The starting design is an antibody Fv that sits across the strands and neighboring helices of its target, a glutaredoxin related protein from Bacillaceae.

Target sequence: MKIVLYSKENCCLCDEAKDILRELQVEWEEVDIYKDERLLERYHLMIPVIEMNGDIVAYGRIHKDVIRKRLQQIRSS

Starting design: VH: QVQLVQSGAEVKKPGASVKVSCKAFGYTSTDAYIHWVRQAPGQGLEWVGWIDLENGDTNYAQKFQGRVTMTRDTSISTAYMELSRLRSDDTAVYYCARLEVAQPDEAIWGQGTMVTVSS VL: DIQMTQSPSSVSASVGDRVTIACRASESIEIALNWYQQRPGKAPQLLIYAAGTLGSGVPSRFSGSGSGTDFTLTINSLQPEDFATYYCQQTWADDKTFGGGTKLEIK

The two are predicted to dock like this:
């Protein structure tokens, strides 16, 4: 399982997303959108954005129950 | 910039296996997925599965579980899809598509490989 | 298993028209929905990902909307090159199912 979190520094919603991912005991790669003009243009109004196994599955205010349900579906298959 | 070139058309009999290759040319990282998608003549798209080029992990559609094997050889930038116990309804064009990690806005497609299963 | 239902199965339209194509998921997929364009005899191409975000190089006359179970693809000011078949695909579950497709024809 590969999880990517699109984020920036000083982002309260991004911090909430990281707390959720820690609570769910998953590892993730962080991508700072401010280090790539293309990512900034696309995601600056959406962050945090969560990608799982190459597909974007959630953005903005991340809900733990939604992410947990998605993870359970992956782990049970 | 990256280009995917698939192996040539195949004609197989029921019960045989087929192995389709998908070779990447240009800049290629292993931080990517190869998806396989098929399309029967005159029909819609059907997802077969993906392989993680970095670690070789796979994810197969339930319909193909037990009949499909996806592999890769990173030394030659090539992914493979093998489908066994072929049936006439496996007749389709098989596409590979490359998606890089952290670049969900791009998908690079191979040209497709026609696989015909007939007795 | 998540079923994706597209409607209509086909639509005829003129250059310059606005066309809307619908896609419905059998259960919530949040925003994990892609749209693809396939021209006759060609491989599919990514058009929209994450329900409403344009793929690389995709013209701004294309837009996507929706979340949960109901999604739409809209083409504003239809161009000759837009006559193709359009597929939605959910990327929420492990089994990345496609919709049945919508064929867009001239007139």
């Amino acid at each position: 399982m590969k999880i990517v979190l699109y984020s920036k520094e000083n982002c309260c919603l991004c911090d909430e997303a990281k707390d959720i991912l820690r609570e769910l005991q998953v590892e993730w790669e962080e991508v700072d959108i401010y280090k790539d003009e293309r990512l900034l243009e696309r995601y600056h109004l959406m962050i945090p954005v969560i990608e799982m196994n190459g597909d974007i599955v959630a953005y903005g205010r991340i809900h733990k129950d939604v992410i947990r349900k998605r993870l359970q579906q992956i782990r049970s298959s | 910039q990256v280009q995917l070139v698939q192996s040539g058309a195949e004609v197989k009999k029921p019960g045989a296996s087929v192995k389709v290759s998908c070779k990447a040319f240009g800049y290629t990282s292993t931080d990517a997925y190869i998806h396989w998608v098929r399309q029967a003549p005159g029909q819609g798209l059907e997802w077969v599965g993906w392989i993680d080029l970095e670690n070789g992990d796979t994810n197969y559609a339930q319909k193909f579980q037990g009949r499909v094997t996806m592999t890769r050889d990173t030394s030659i930038s090539t992914a493979y899809m093998e489908l066994s116990r072929l049936r006439s309804d496996d007749t389709a064009v098989y596409y590979c598509a490359r998606l890089e990690v952290a670049q969900p806005d791009e998908a690079i497609w191979g040209q497709g490989t026609m696989v015909t299963v007939s007795s | 298993d998540i079923q994706m239902t597209q409607s209509p199965s086909s639509v005829s339209a003129s250059v310059g028209d606005r066309v809307t194509i619908a896609c419905r998921a059998s259960e919530s997929i949040e925003i994990a929905l892609n749209w693809y364009q396939q021209r006759p005899g060609k491989a599919p191409q990514l058009l929209i990902y994450a329900a409403g975000t344009l793929g690389s190089g995709v013209p701004s006359r294309f837009s996507g909307s929706g979340s949960g179970t109901d999604f739409t693809l809209t083409i504003n000011s239809l161009q000759p090159e837009d006559f193709a078949t359009y597929y939605c695909q959910q990327t929420w579950a492990d089994d990345k199912t496609f919709g049945g497709g919508t064929k867009l024809e001239i007139k």

All structures and binding changes described here are computational predictions, not experimental observations. Numbering is sequential along each chain. Binder residues are marked VH or VL, and unmarked residues belong to the target.

On the heavy-chain side, VH Asp31, VH Asp52 and VH Glu54 form salt bridges with Lys2, while acidic residues in CDR-H3 pair with Arg38 and Arg42. The light chain covers the largely hydrophobic strand from Ile56 to Tyr59, and VL Trp92 lies against Val57, Val66 and Arg70. Each round is compared with the template, the best design so far.

Q: What happens when VH D31Q, VL Y49V and VL T91I are made together?

A: The variant underperforms in silico. It adopts a different pose, with VH Gln31 at Tyr34 instead of Lys2, VL Val49 at Tyr59 instead of Tyr43 and Ile56, and VL Ile91 against Leu45, Met46 and Tyr59 instead of Asp55. No single replacement can be blamed.

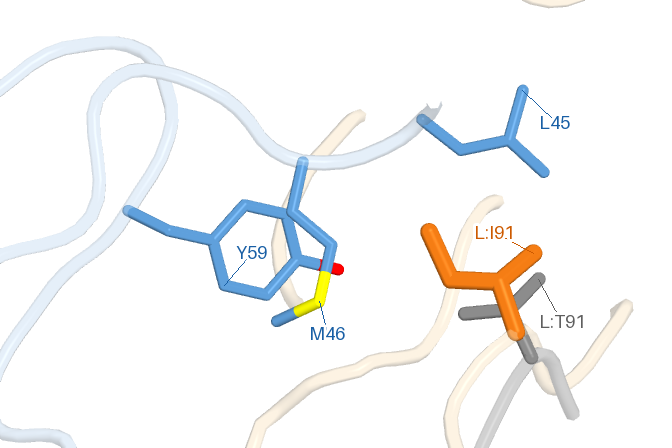
VL T91I near Leu45, Met46 and Tyr59, with the old binder laid onto the new pose (old side chain gray, new orange, target residues blue). In every panel, a dashed line is a polar contact in that particular model; the discussion ignores those that don't recur across predictions.

Q: What does VH P104I do in CDR-H3?

A: Predicted binding is about the same, so the template stays. Isoleucine rests on Ile56 as proline did, suggesting that either nonpolar side chain can serve, although nearby hydrogen bonds rearrange.

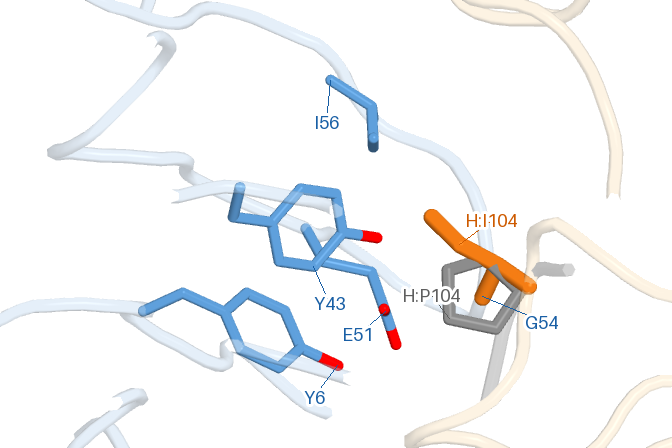
VH P104I with Ile56, Tyr43 and Glu51.

Q: How does VH E54N, in CDR-H2, fare?

A: It is predicted to weaken binding. Glutamate formed a salt bridge with Lys2, which the shorter, neutral asparagine hardly reaches. Losing that charge pair is the likely cost.

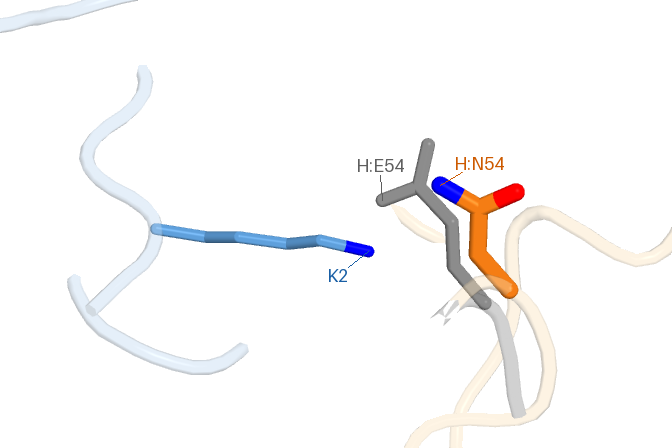
VH E54N beside Lys2.

Q: What comes of combining VH P104N, VL Y49N and VL G55R?

A: The combination is predicted to impair binding severely. In the template, VH Pro104 and VL Tyr49 cover Ile56, and VL Gly55 grazes Arg42. Polar groups around Ile56 and a positive charge near Arg42 could both be unfavorable, but the variant has no reliable pose in which to check.

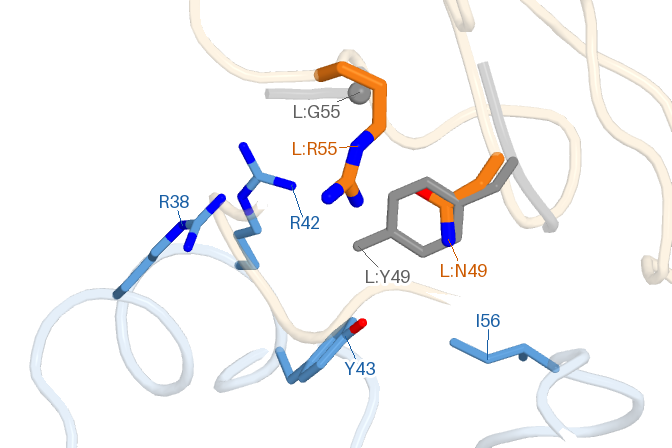
VL Y49N and G55R laid onto the template's pose, near Arg38, Arg42, Tyr43 and Ile56.

Q: And VH Y33F with VL W92F and VL A93G?

A: This variant underperforms in silico by a wide margin. Its placement is uncertain, so its contacts are unknown. VH Tyr33 had rested on Asn53 and Gly54, and VL Trp92 had combined broad packing with a hydrogen bond to Gln73. Phenylalanine lacks their polar groups and glycine may loosen CDR-L3, but these effects cannot be separated.

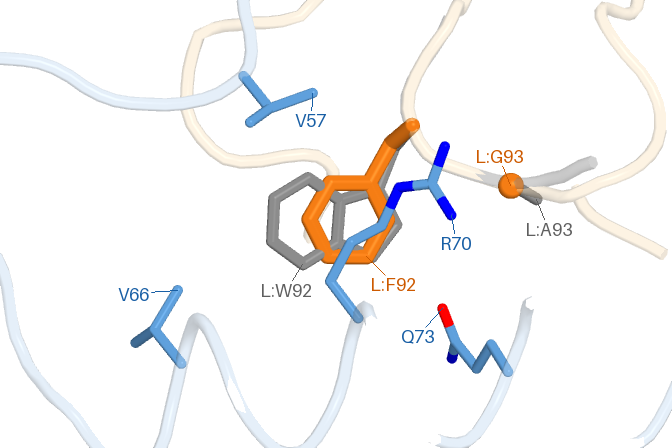
VL W92F and A93G laid onto the template's pose, near Val57, Val66, Arg70 and Gln73.

Q: What is the effect of VH A102R in CDR-H3?

A: It is predicted to strengthen binding greatly, and the variant becomes the template. Alanine lay against Tyr6, with backbone hydrogen bonds to Tyr6 and Glu51. Arginine keeps those bonds, rests on Val4 and forms a salt bridge with Glu29. Meanwhile VH Asp31 no longer sits close to Glu29, so an acidic target residue trades a like charge for an opposite one, which plausibly explains the gain.

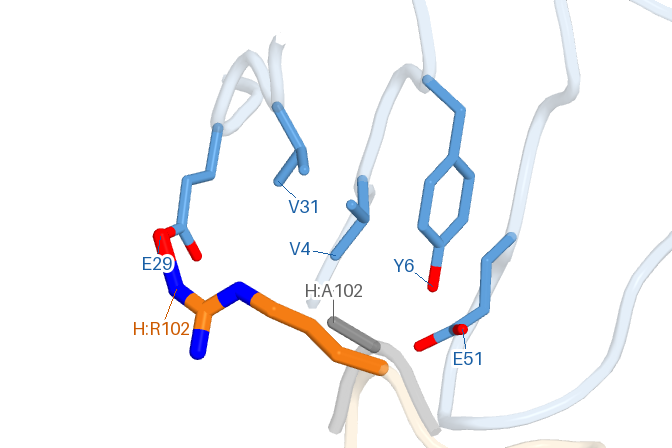
VH A102R with Val4, Tyr6, Glu29 and Glu51.

Q: What does VH T58I do in CDR-H2?

A: It performs about the same in silico and is not kept. Threonine only brushed Ser77 and isoleucine finds no lasting partner, as fits a position at the rim of the interface.

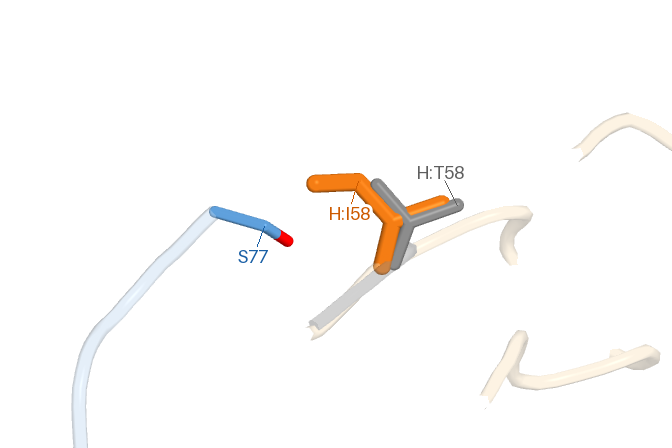
VH T58I near Ser77.

Q: How does VH R102Y compare?

A: It is predicted to destabilize the complex. Tyrosine lies against Val4, Glu29 and Val31, but offers Glu29 a hydrogen bond in place of a salt bridge, and the backbone bonds to Tyr6 and Glu51 disappear. VH Asp31 also parts from Lys2. Aromatic packing apparently cannot make up for these losses.

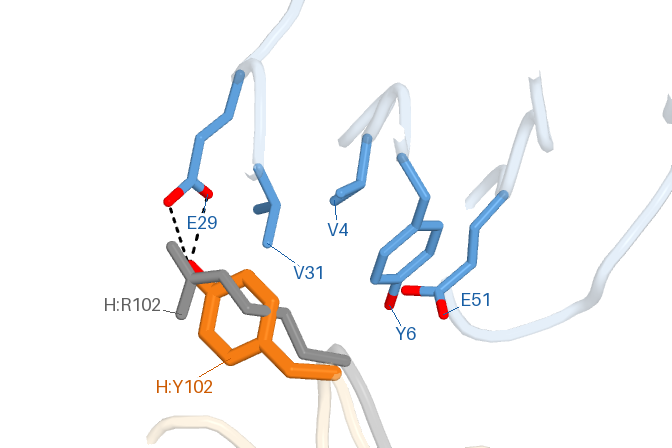
VH R102Y with Val4, Glu29 and Val31.

Q: What about VL A50V in CDR-L2?

A: The replacement is predicted to impair binding. Both side chains touch Ile56, but with valine, VL Ile31 loses Val57, and VH Arg102 loses Val4 and its backbone bond to Glu51. The added bulk may nudge the binder out of its close fit.

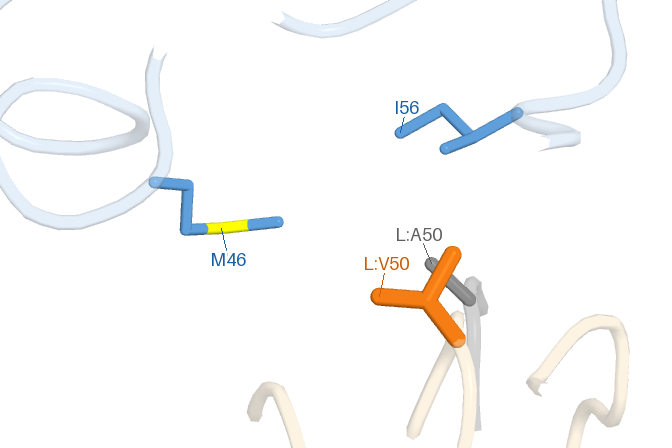
VL A50V with Met46 and Ile56.

Q: What follows from the framework replacement VL Y49Q?

A: Predicted binding hardly changes, and the template keeps tyrosine. Glutamine still covers Ile56 but drops the hydrogen bond to Tyr43. Either that bond matters little, or shifts elsewhere compensate, such as a new bond from VH Gln103 to Arg38.

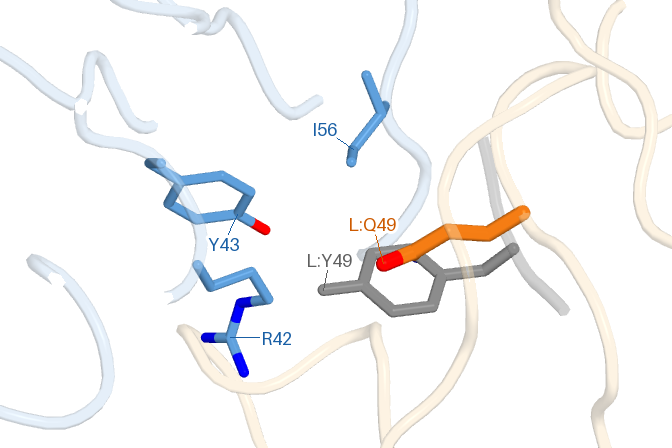
VL Y49Q with Arg42, Tyr43 and Ile56.

Q: How does VH R102P fare?

A: It underperforms in silico. Proline rests on Tyr6 and Leu39, but has neither a charge for Glu29 nor a backbone amide hydrogen to donate. The salt bridge and the bonds to Tyr6 and Glu51 are gone, which probably accounts for the result.

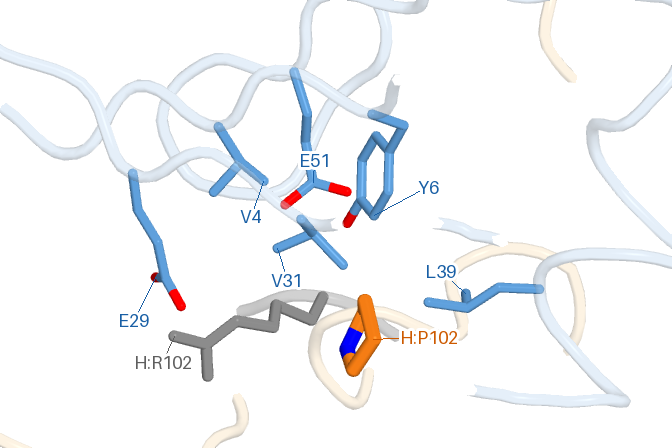
VH R102P with Tyr6, Glu29, Leu39 and Glu51.

Q: What does VL I31F do in CDR-L1?

A: It is predicted to weaken binding sharply. Isoleucine lay along Ile56, Val57, Ala58 and Tyr59, whereas phenylalanine touches only Tyr59. Both are hydrophobic, so shape seems decisive, with a branched chain fitting this strand better than a flat ring.

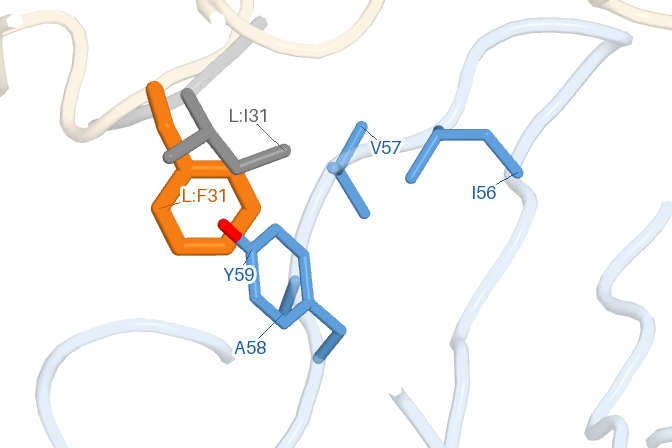
VL I31F beside Ile56, Val57, Ala58 and Tyr59.

Q: What results from VH R102G, VH Q103R and VL D94N together?

A: They are predicted to destabilize the complex. VH Gly102 makes backbone bonds to Tyr6, Arg42 and Glu51, but has no side chain for Val4 or Glu29. VH Arg103 sits near the like charges of Arg38 and Arg42, and VL Asn94 hydrogen-bonds to Gln73, Ile74 and Ser77 instead of Arg75. Earlier rounds make the loss of VH Arg102 a likely cause, though this one does not isolate it.

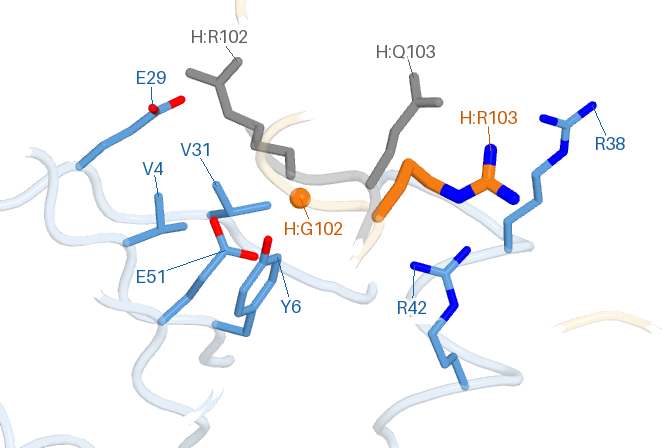
VH R102G and Q103R with Glu29, Arg38, Arg42 and Glu51.

Q: What is the effect of VH D31P in CDR-H1?

A: Binding is predicted to weaken. Proline gives up the salt bridge with Lys2 and makes no steady contact. CDR-H3 shifts too, with VH Arg102 losing Val4 and Glu51 and VH Pro104 leaving Ile56, so the cost may extend beyond the missing charge.

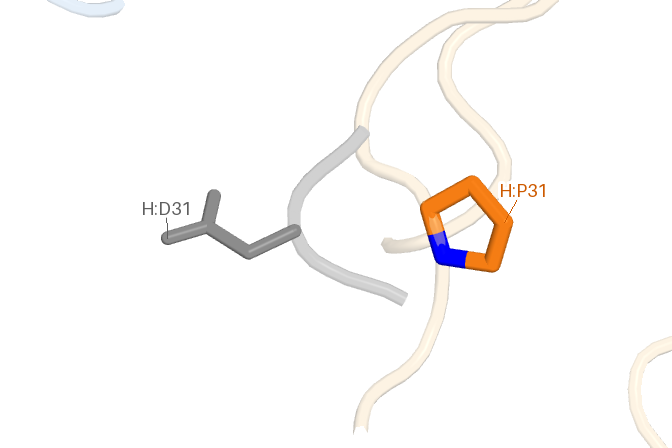
VH D31P, with the old binder laid onto the new pose and no target residue close enough to draw.

Q: What results from VH D31S, VH Q103R and VL D94T together?

A: The variant outperforms the template in silico, and all three replacements are carried forward. VL Thr94 bonds to the Gln73 backbone and touches Ser77, where aspartate met Ile74 and Arg75. VH Asn59 gains a hydrogen bond to Ser77, and VL Trp92 trades Val57 for Lys69.

Yet VH Ser31 loses the Lys2 salt bridge, and VH Arg103 approaches Arg38 and Arg42, where glutamine merely grazed Glu51. The contacts do not fully explain the gain, and no single replacement can claim it.

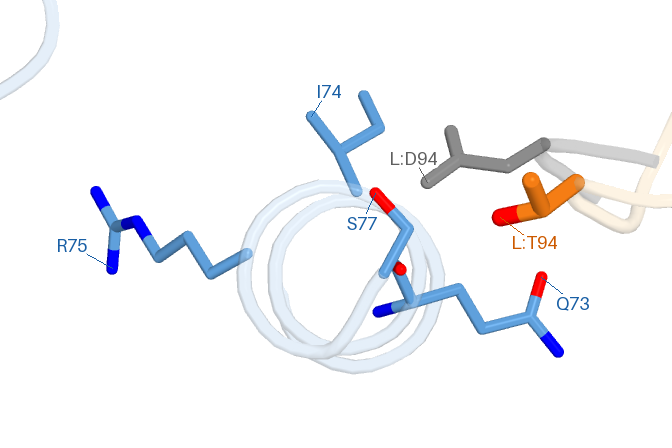
VL D94T with Gln73, Ile74, Arg75 and Ser77.

Q: How does VH Y33T, in CDR-H1, compare?

A: It is predicted to destabilize the complex greatly. Tyrosine both rested on Asn53 and hydrogen-bonded to it. Threonine is probably too short to do the same, although no dependable pose emerges to confirm this.

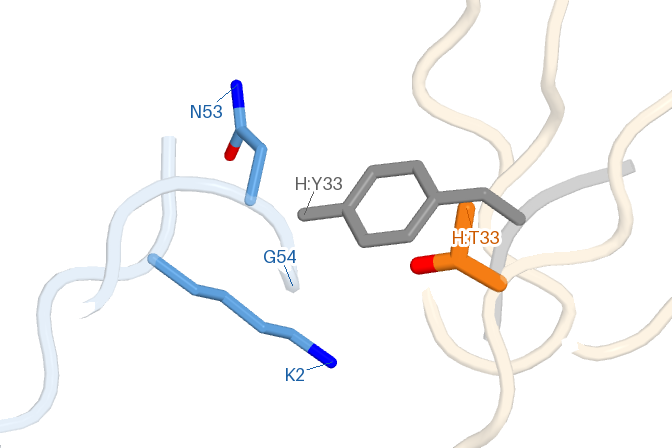
VH Y33T with Lys2, Asn53 and Gly54.

Q: What about VL A32V in CDR-L1?

A: It is predicted to improve binding and joins the template. Alanine scarcely reached Ile56, while valine sits against Asp55 and Val57. Nearby, VL Thr91 switches from packing to a hydrogen bond with Asp55, VL Lys96 loses its salt bridge to that residue, and VL Ile31 leaves Ile56. Filling the space beside the strand seems to outweigh those losses.

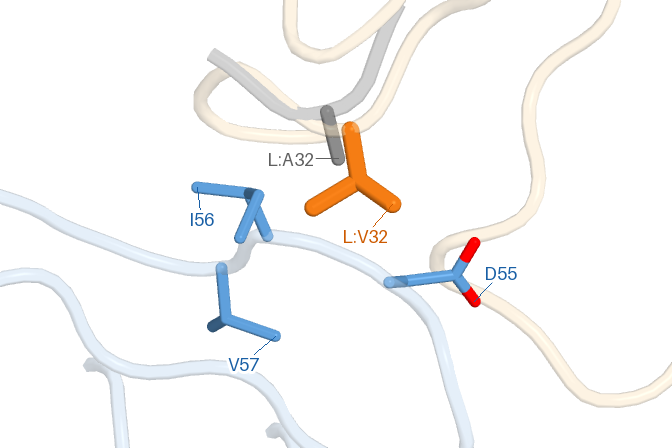
VL A32V with Asp55, Ile56 and Val57.

The best design overall carries VH D31S, A102R and Q103R with VL A32V and D94T. It far outperforms the starting design in silico, and its interface is predicted with confidence.

Best design: VH: QVQLVQSGAEVKKPGASVKVSCKAFGYTSTSAYIHWVRQAPGQGLEWVGWIDLENGDTNYAQKFQGRVTMTRDTSISTAYMELSRLRSDDTAVYYCARLEVRRPDEAIWGQGTMVTVSS VL: DIQMTQSPSSVSASVGDRVTIACRASESIEIVLNWYQQRPGKAPQLLIYAAGTLGSGVPSRFSGSGSGTDFTLTINSLQPEDFATYYCQQTWATDKTFGGGTKLEIK

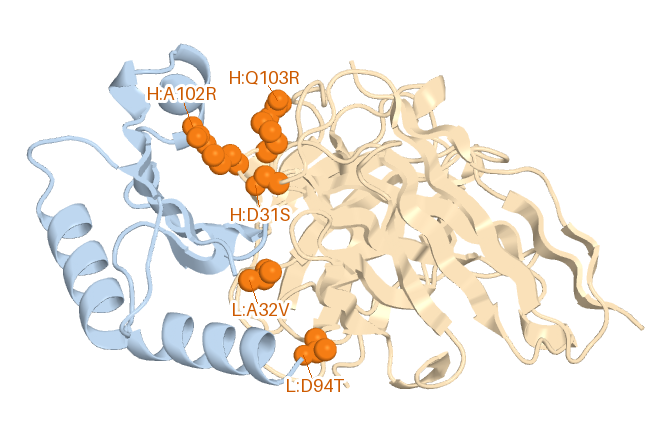
The whole complex, with the target pale blue, the binder pale orange and side chains that differ from the start as orange spheres.

For this target, the predictions favor complementary charges from the heavy chain: arginine at VH 102 to reach Glu29, and glutamate at VH 54, alongside VH Asp52, to pair with Lys2. They also favor tyrosine at VH 33 against Asn53. Along the strand from Asp55 to Tyr59, they prefer closely sized nonpolar side chains, namely isoleucine at VL 31, valine at VL 32 and alanine at VL 50. VL Trp92 covers the helix at Val66, Lys69 and Arg70, though it is never varied alone.

The predictions tolerate isoleucine at VH 58 or VH 104 and glutamine at VL 49. They disfavor extra bulk at VL 31 or VL 50, a short side chain at VH 33, proline at VH 31, and the neutral replacements tried at VH 54 and VH 102.